Engineer: This site mixes exposed aromatic rings with acidic and basic side chains, so a binder has to cover greasy surface while accommodating charges of both signs. The target is a DUF3127 domain-containing protein, and the binder is a nanobody.

Target sequence: MDNEIKIKGTVAVLCPLRQGRSKSTGALWQSQVFVLDTGGRFPCKVPIKLFGEAVEKFPLRLGQEVTAYIDLDGREYNGVWYSEIKAWKIEYSTGAAQA

Starting nanobody: QVQLQESGGGLVQAGGSLRLSCAASGRVIYISAMGWFRQAPGKEREFVATVNILGGEIVYADFVKGRFTLSRDNAKNMVYLQMNSLKPEDTAVYYCGAEEYTDNDDLPPEFEYWGQGTQVTVSS

Structure prediction before any mutation:
Amino acid sequence: MDNEIKIKGTVAVLCPLRQGRSKSTGALWQSQVFVLDTGGRFPCKVPIKLFGEAVEKFPLRLGQEVTAYIDLDGREYNGVWYSEIKAWKIEYSTGAAQA
Amino acid sequence: QVQLQESGGGLVQAGGSLRLSCAASGRVIYISAMGWFRQAPGKEREFVATVNILGGEIVYADFVKGRFTLSRDNAKNMVYLQMNSLKPEDTAVYYCGAEEYTDNDDLPPEFEYWGQGTQVTVSS
Repeated sequence: MDNEIKIKGTVAVLCPLRQGRSKSTGALWQSQVFVLDTGGRFPCKVPIKLFGEAVEKFPLRLGQEVTAYIDLDGREYNGVWYSEIKAWKIEYSTGAAQA
Repeated sequence: QVQLQESGGGLVQAGGSLRLSCAASGRVIYISAMGWFRQAPGKEREFVATVNILGGEIVYADFVKGRFTLSRDNAKNMVYLQMNSLKPEDTAVYYCGAEEYTDNDDLPPEFEYWGQGTQVTVSS
């Protein structure tokens, strides 16, 4: 069953780009966290991560209203579970220019 | 989140050629590297070749020595391994693998997604 998760909100924070290389393969990576404010009566601030080419494919500006299509995922290492919210698609409410 | 499907294996005489294909589907935007590994009976899975998605850098195992060529079709999320001058010691199950991006230094990078494998048999 296809179970798409999406969150609509306003970009409240746009964190700096992070870059590096994989220690196992030398593959370049980059990531950027943005924080959506969901608004409404009980607003949440949701930090969401873009990886690799997604950083350039989905440009964001502060104050922009978007719908982020996300995956909730995790990985275990040495008894510790690491989780993250990452986006694979962004829809812009006002037809914002694409990169 | 990512599915990998190999094809192109088979039986070939020494000195011959085969071309392996791997198609990636699903959340392919998360993939940082794709490539090929192989496992002969009674041996550990060993690295053959990978391509880094960002930047396009290709890395080969030393035993390849120019006999295999990795290529990528970004539009189709396809990776190909052209295997030439095949030797009986190349006989193995060949697996397509994919690594996801990570920016967490506490997590060791590793290939998380694997295909079912395709048999390559090189007769003498």

Analyst: The structures and binding outcomes are all computed predictions, with nothing measured. Numbering runs sequentially along each chain, without an antibody scheme. Each candidate is compared with the parent sequence, meaning the best design so far.

Engineer: Does Y101D, in the binder's CDR3, show enhanced predicted affinity over the starting design?

Analyst: No, greatly diminished. Y101 lies against target W29, F51 and G52, whereas the aspartate candidate cannot be placed reliably. Replacing a ring with a small charged group probably suits that aromatic patch poorly. The parent sequence stays.

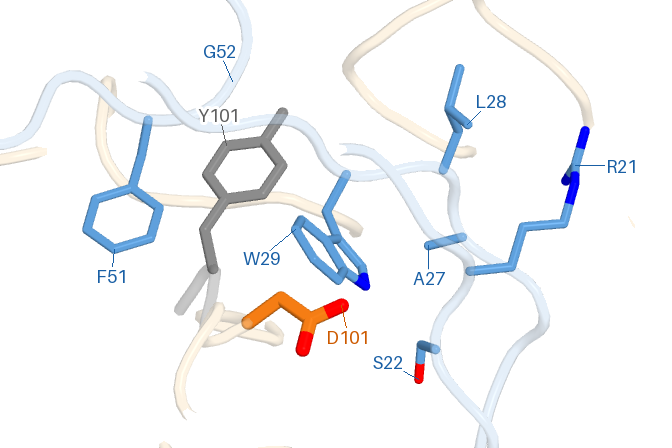
Y101D near target W29, F51 and G52, with the old side chain gray, the new one orange and target residues blue. Each close-up shows one of several predicted models, with close polar atoms joined by dashes; some don't hold up in repeat predictions, and the text doesn't count them.

Engineer: Do T102N and L107I, both in CDR3, weaken or strengthen the association?

Analyst: They are predicted to strengthen it, and both carry forward. Binder position 102 only grazes target W29, F51 and R75 either way. I107 keeps leucine's contacts with target R75 and Y82 but loses Y77, while binder E100 gains a salt bridge to target R75. That bridge may explain the gain, though neither mutation can be credited alone.

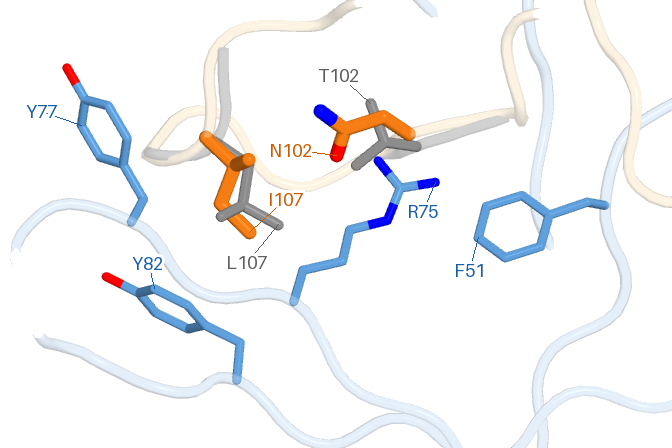
T102N and L107I with target F51, R75, Y77 and Y82.

Engineer: Does I29T, in CDR1, outperform the new parent sequence at binding?

Analyst: No, it is predicted to underperform and is dropped. I29 rests on target A54 and W88, while threonine only brushes target F51 and W88. The smaller, more polar side chain seems to cover this hydrophobic spot less well.

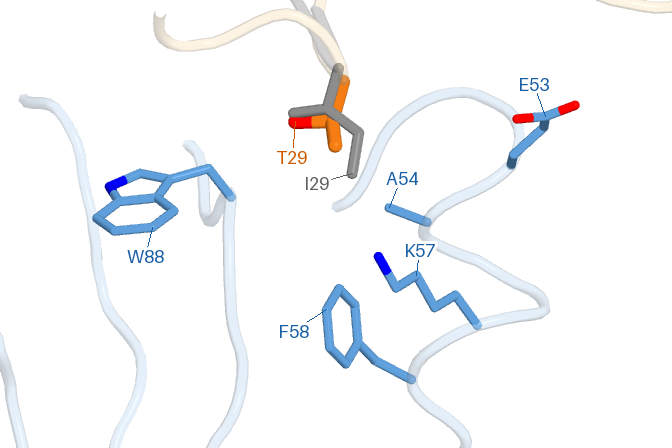
I29T beside target A54, F58 and W88.

Engineer: Do Y30F in CDR1 and E100R in CDR3 make the binder stick better?

Analyst: No, predicted binding worsens, so neither stays. F30 keeps the ring's packing and adds target F51, but loses hydrogen bonds to target D71 and the K86 backbone. R100 pairs with target D73, yet puts positive charge beside target R75 and K86, glutamate's former salt-bridge partners. Either change could be responsible.

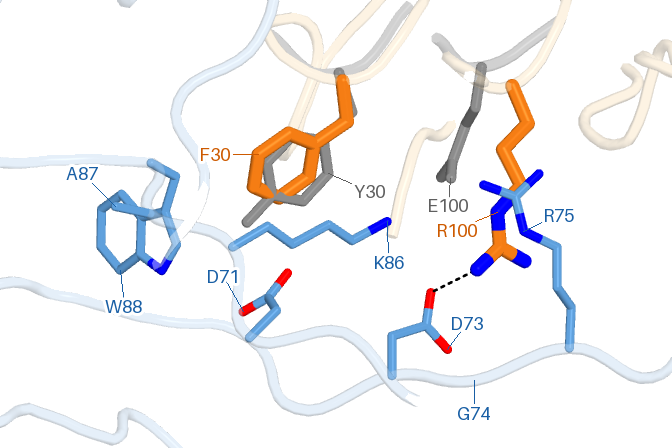
Y30F and E100R among target D71, D73, R75, K86 and W88.

Engineer: Does Y101I show enhanced affinity over the parent sequence?

Analyst: No, modelled affinity is diminished, and tyrosine stays. Isoleucine still touches target W29 and F51 and gains a backbone hydrogen bond to target R75, but loses G52. A branched side chain may match these rings less well than a flat one.

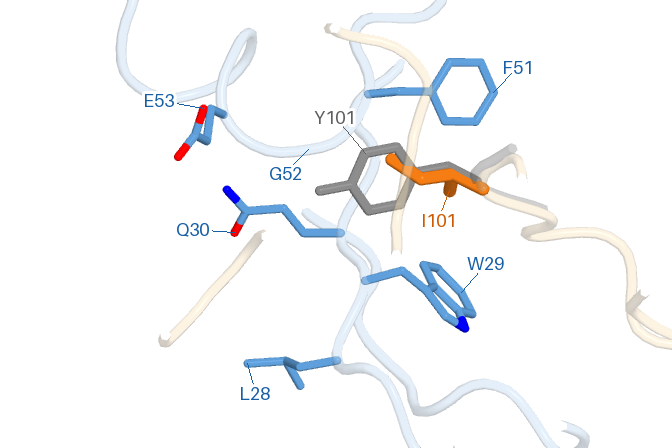
Y101I against target W29, F51 and G52.

Engineer: Do L54Y in CDR2 and P108Y in CDR3 weaken or strengthen the association?

Analyst: They weaken it sharply in the prediction and are discarded. Y54 gains hydrogen bonds to target Q30 and E56 but gives up leucine's contacts with W29 and G52. Y108 meets target K23 instead of Y77, and its neighbours I107 and P109 lose packing. The larger rings may unsettle both loops.

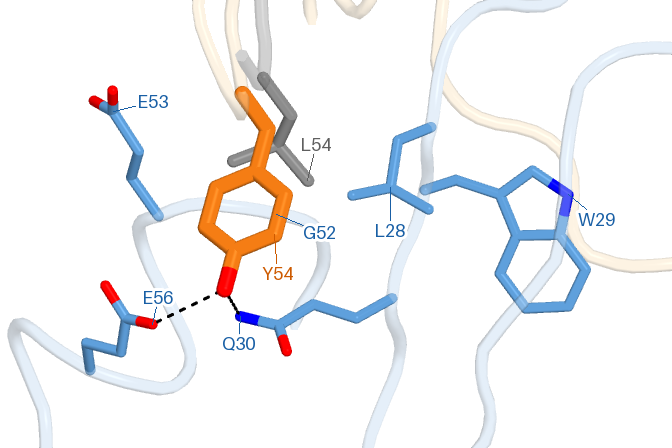
L54Y with target W29, Q30, G52 and E56.

Engineer: Does the candidate with Y101H and N102A outperform the parent sequence?

Analyst: No, it is predicted to underperform badly and is set aside. H101 retains tyrosine's packing partners and adds a hydrogen bond to the target's Q30 backbone, while position 102 remains marginal. Elsewhere, binder E100 loses its bridge to target R75, and binder I107 and P109 lose some packing. Those indirect losses may matter, but cannot be assigned to one mutation.

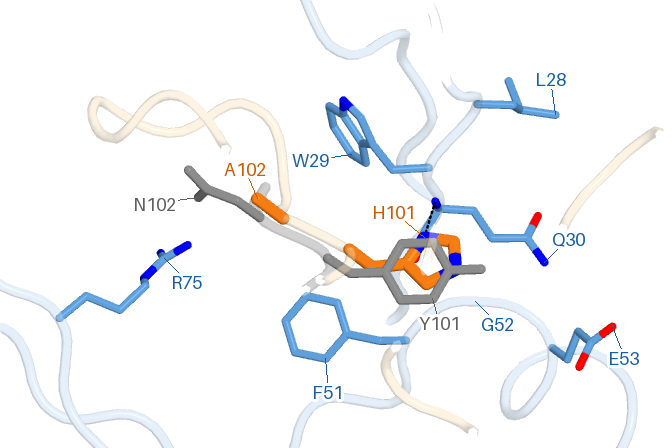
Y101H and N102A near target W29, Q30, F51 and R75.

Engineer: Do Y30H and N102Q make the binder stick better?

Analyst: No, computed binding is worse, so the parent sequence stands. H30 still hydrogen-bonds to target D71, but loses packing against D71 and A87 and the bond to the K86 backbone. Q102 settles against target R75. Reduced coverage by the smaller ring is one plausible cost.

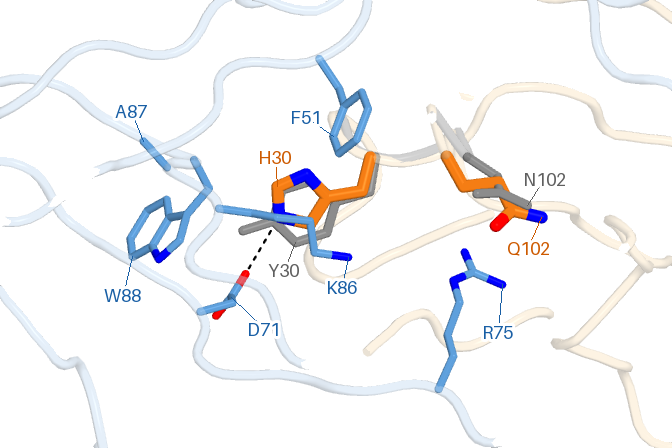
Y30H and N102Q with target D71, R75, K86 and A87.

Engineer: Do R27Y in CDR1 and E99Q in CDR3 weaken or strengthen the association?

Analyst: They are predicted to weaken it greatly, and neither is kept. In the parent sequence, R27 forms a salt bridge with target D71 and lies against W88, while E99 hydrogen-bonds to target S22. The candidate has no dependable bound arrangement, so blaming the lost charge pair is only an inference.

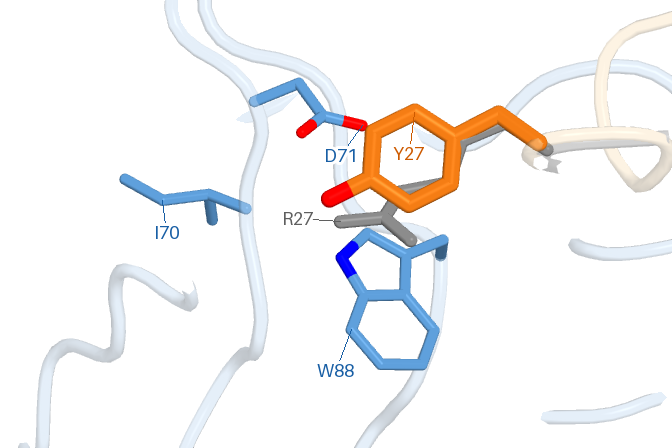
R27Y laid onto the parent sequence's pose, beside target I70, D71 and W88.

Engineer: Does N52S, in CDR2, outperform the parent sequence at binding?

Analyst: Yes, it is predicted to outperform, and it becomes the parent sequence. Serine preserves the contact with target A27 and adds a hydrogen bond to the target's L28 backbone. Its shorter side chain probably places a polar group at a more suitable distance.

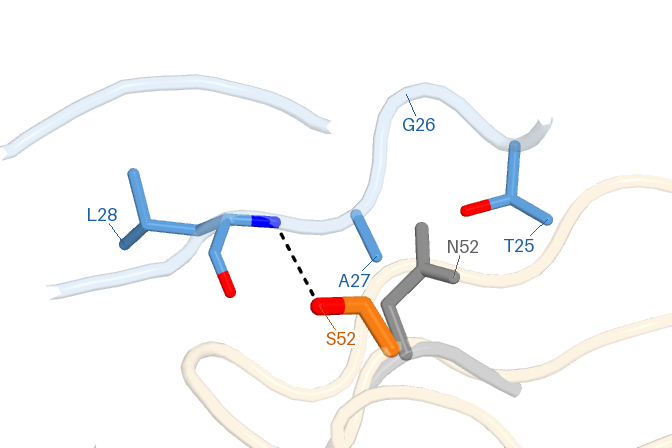
N52S beside target T25, A27 and L28.

Engineer: Do A33V in CDR1 and G55D in CDR2 make the binder stick better?

Analyst: Yes, predicted binding improves, and both carry forward. V33, like alanine, only skims target T25 and A27. Where glycine has no lasting contact, D55 forms a salt bridge with target R21 and touches L28. That pairing is a plausible benefit, although the mutations are not separated. The gain comes despite binder S52 and E99 losing their hydrogen bonds and P109 leaving target K23.

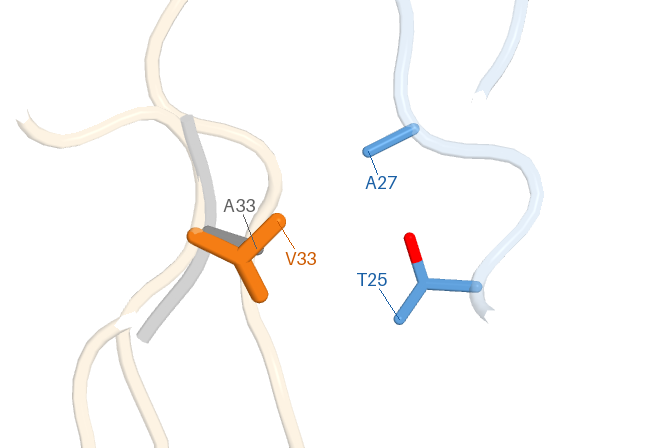
A33V near target T25 and A27.

Engineer: Does Y30F with D105E, in CDR3, show enhanced affinity over this parent sequence?

Analyst: No, predicted affinity is comparable, and neither is adopted. F30 keeps its packing against target D71, K86, A87 and W88 without tyrosine's hydrogen bonds. Binder position 105 loses a faint contact with target K23. Unless E105 compensates, the ring matters more than its hydroxyl, which casts suspicion on E100R in the earlier pairing.

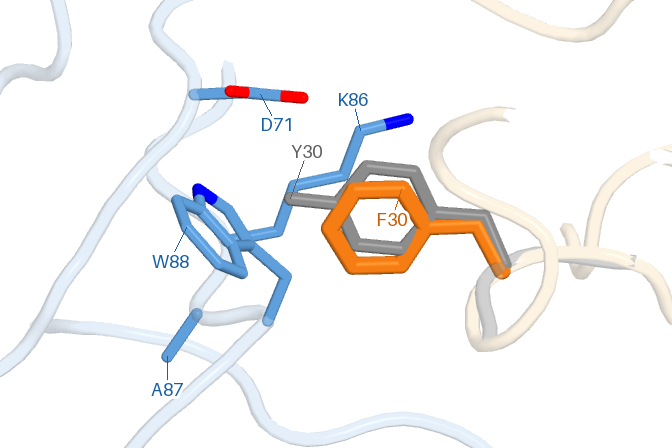
Y30F against target D71, K86, A87 and W88.

Engineer: Does Y30L with Y101W show enhanced affinity?

Analyst: No, computed affinity falls steeply, so both tyrosines stay. L30 holds on to target D71 and W88 but loses K86, A87 and the hydrogen bonds. W101 keeps the same partners as tyrosine. Lost coverage at position 30 is the visible cost, though tryptophan's bulk could also contribute.

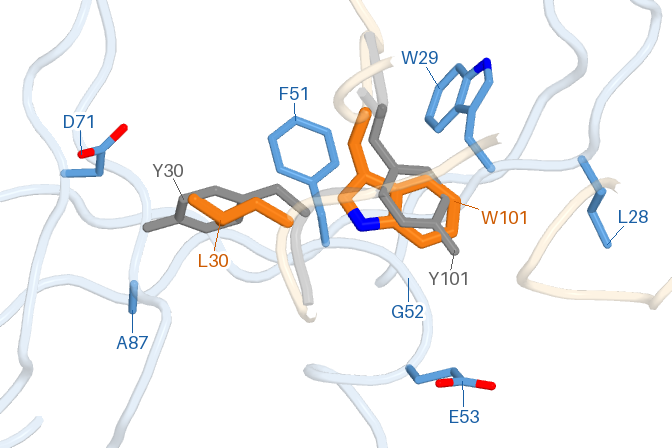
Y30L and Y101W with target W29, F51, D71 and A87.

Engineer: Do E100R and N102T weaken or strengthen the association?

Analyst: They weaken the modelled association and are dropped. R100 bridges to target D73 and bonds to the G74 backbone, but again replaces attraction to target R75 and K86 with like charge. Restoring threonine leaves position 102 marginal. Both arginine candidates suggest that this spot prefers an acid, though neither isolates the mutation.

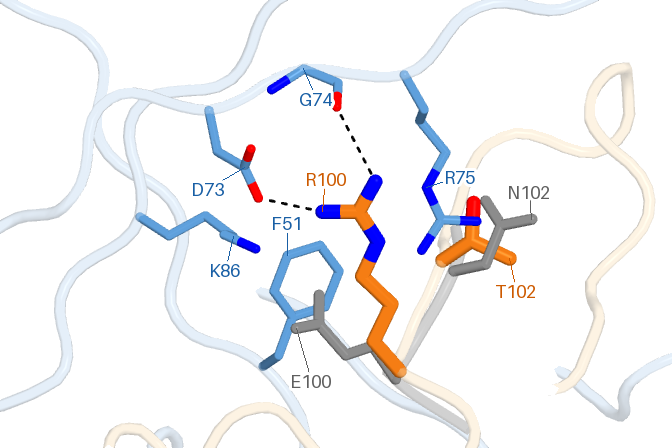
E100R and N102T among target D73, G74, R75 and K86.

Engineer: Does Y30W outperform the parent sequence at binding?

Analyst: No, it is expected to underperform, and Y30 remains. Tryptophan reaches target F51 and still hydrogen-bonds to D71, but loses packing on D71 and the bond to the K86 backbone. Since phenylalanine appears tolerated without that bond, size or shape is the likelier problem.

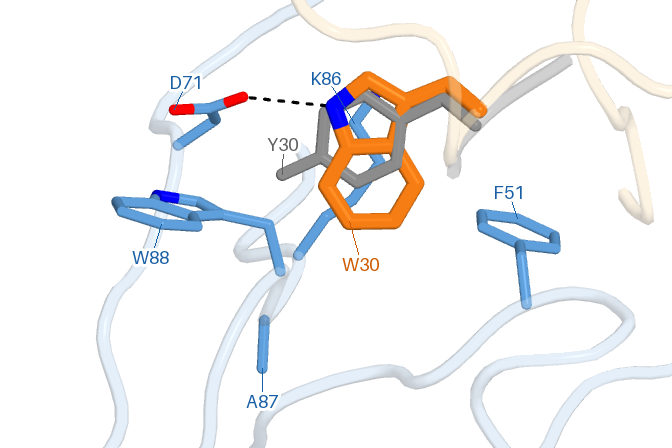
Y30W beside target F51, D71, K86 and W88.

Engineer: Do L54A and Y101R make the binder stick better?

Analyst: No, predicted binding is far worse, and both are discarded. Binder L54 and Y101 together cover the target patch around W29, F51 and G52. The candidate yields no trustworthy pose, but shrinking one side chain and charging the other plausibly removes much of that hydrophobic cover.

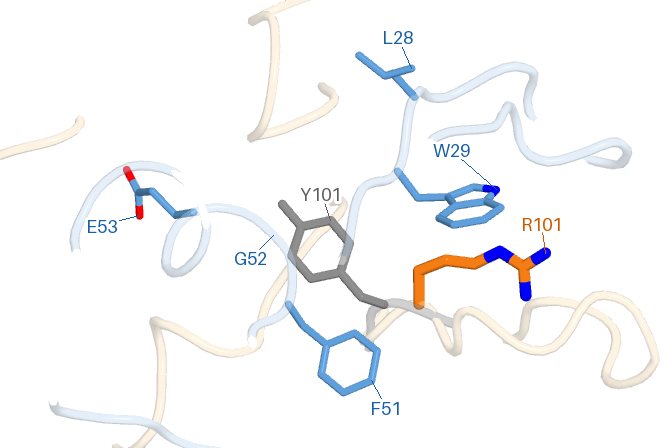
Y101R near target W29, F51 and G52.

Engineer: Does R27Y with I53H, in CDR2, show enhanced affinity?

Analyst: No, predicted affinity is greatly diminished, so the parent sequence stays. Y27 keeps target W88 but loses both packing and the salt bridge with D71. Binder position 53 hardly reaches target E53 either way. Both R27Y candidates fare very poorly, which implicates the lost arginine without proving it.

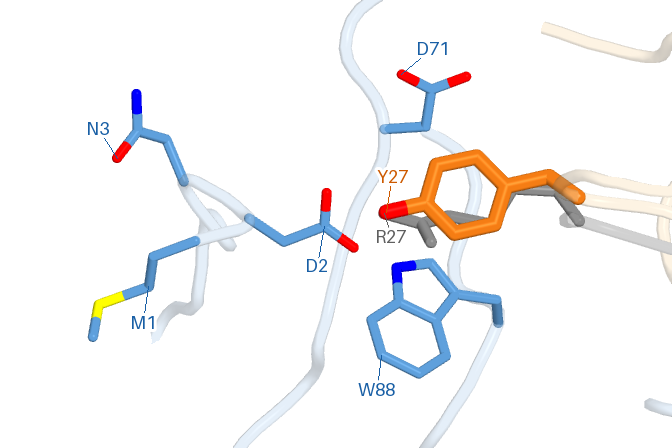
R27Y with target N3, D71 and W88.

Engineer: Do L54P and E100N weaken or strengthen the association?

Analyst: They weaken it severely in the prediction, and neither stays. Proline retains only target L28 from leucine's broad footprint, and N100 gives up the salt bridges to target R75 and K86. Binder F111 also leaves target T25. Lost packing and lost charge pairing may both contribute.

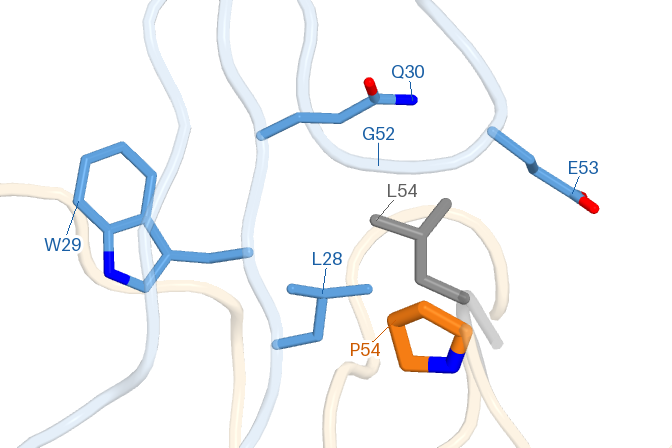
L54P beside target L28, W29, Q30, G52 and E53.

Engineer: Does E99Q with D105Y outperform the parent sequence?

Analyst: No, they are predicted to perform alike, so the parent sequence is retained. Q99, like glutamate here, only grazes target S22, S24 and T25. Y105 exchanges a faint touch on target K23 for packing against W29. The contacts do not explain why that added packing brings no gain.

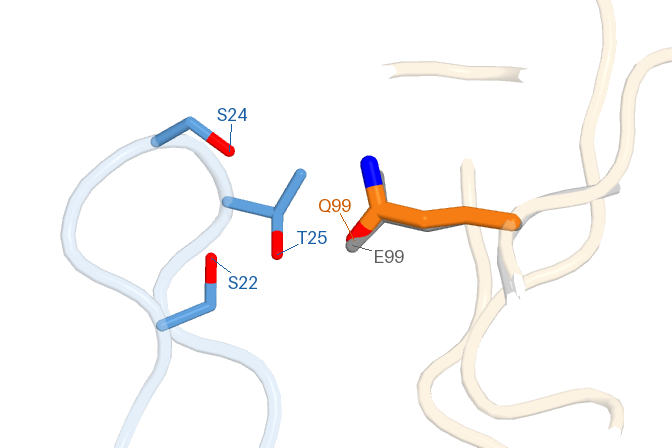
E99Q near target S22, S24 and T25.

Engineer: Which design comes out best overall?

Analyst: The one carrying A33V, N52S, G55D, T102N and L107I. Its predicted binding is far better than the starting design's, and its interface is modelled with confidence.

Final sequence: QVQLQESGGGLVQAGGSLRLSCAASGRVIYISVMGWFRQAPGKEREFVATVSILDGEIVYADFVKGRFTLSRDNAKNMVYLQMNSLKPEDTAVYYCGAEEYNDNDDIPPEFEYWGQGTQVTVSS

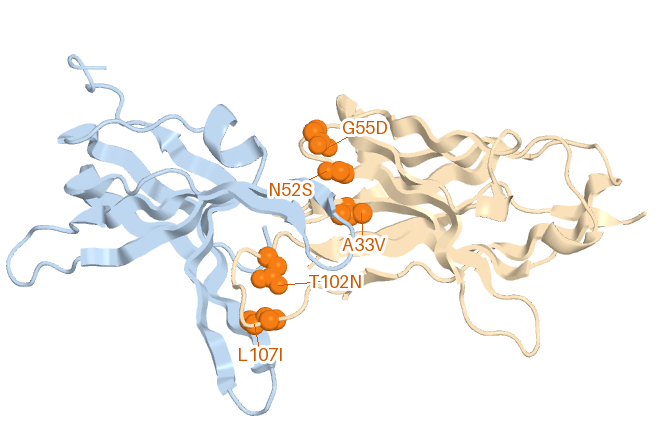
The whole final complex, with the target pale blue, the binder pale orange and side chains that differ from the start as orange spheres.

Engineer: What does this target want from a binder?

Analyst: The predictions favor closely fitted cover for two aromatic patches. Around target W29 and F51, that means tyrosine at binder position 101 and probably leucine at 54, which is only ever changed alongside another residue. Around target W88, it means a hydrophobic side chain such as isoleucine at 29 and a ring the size of tyrosine or phenylalanine at 30.

They also favor complementary charges around those patches: binder R27 against target D71, binder D55 against target R21, and binder E100 against target R75 and K86. A small serine suits binder position 52. Binder D103 bridges to target R18 and K49, and binder E112 to target R75, although neither is varied. Binder I107 and P108 provide packing around target Y77 and Y82, while binder positions 99 and 105 appear tolerant.

The changes to avoid are charge at 101, a smaller polar residue at 29, tryptophan at 30 and, judging from paired mutations, losing the charge at 27 or 100. An extra hydrogen bond is no assurance of better predicted binding when existing packing or salt bridges are given up with it.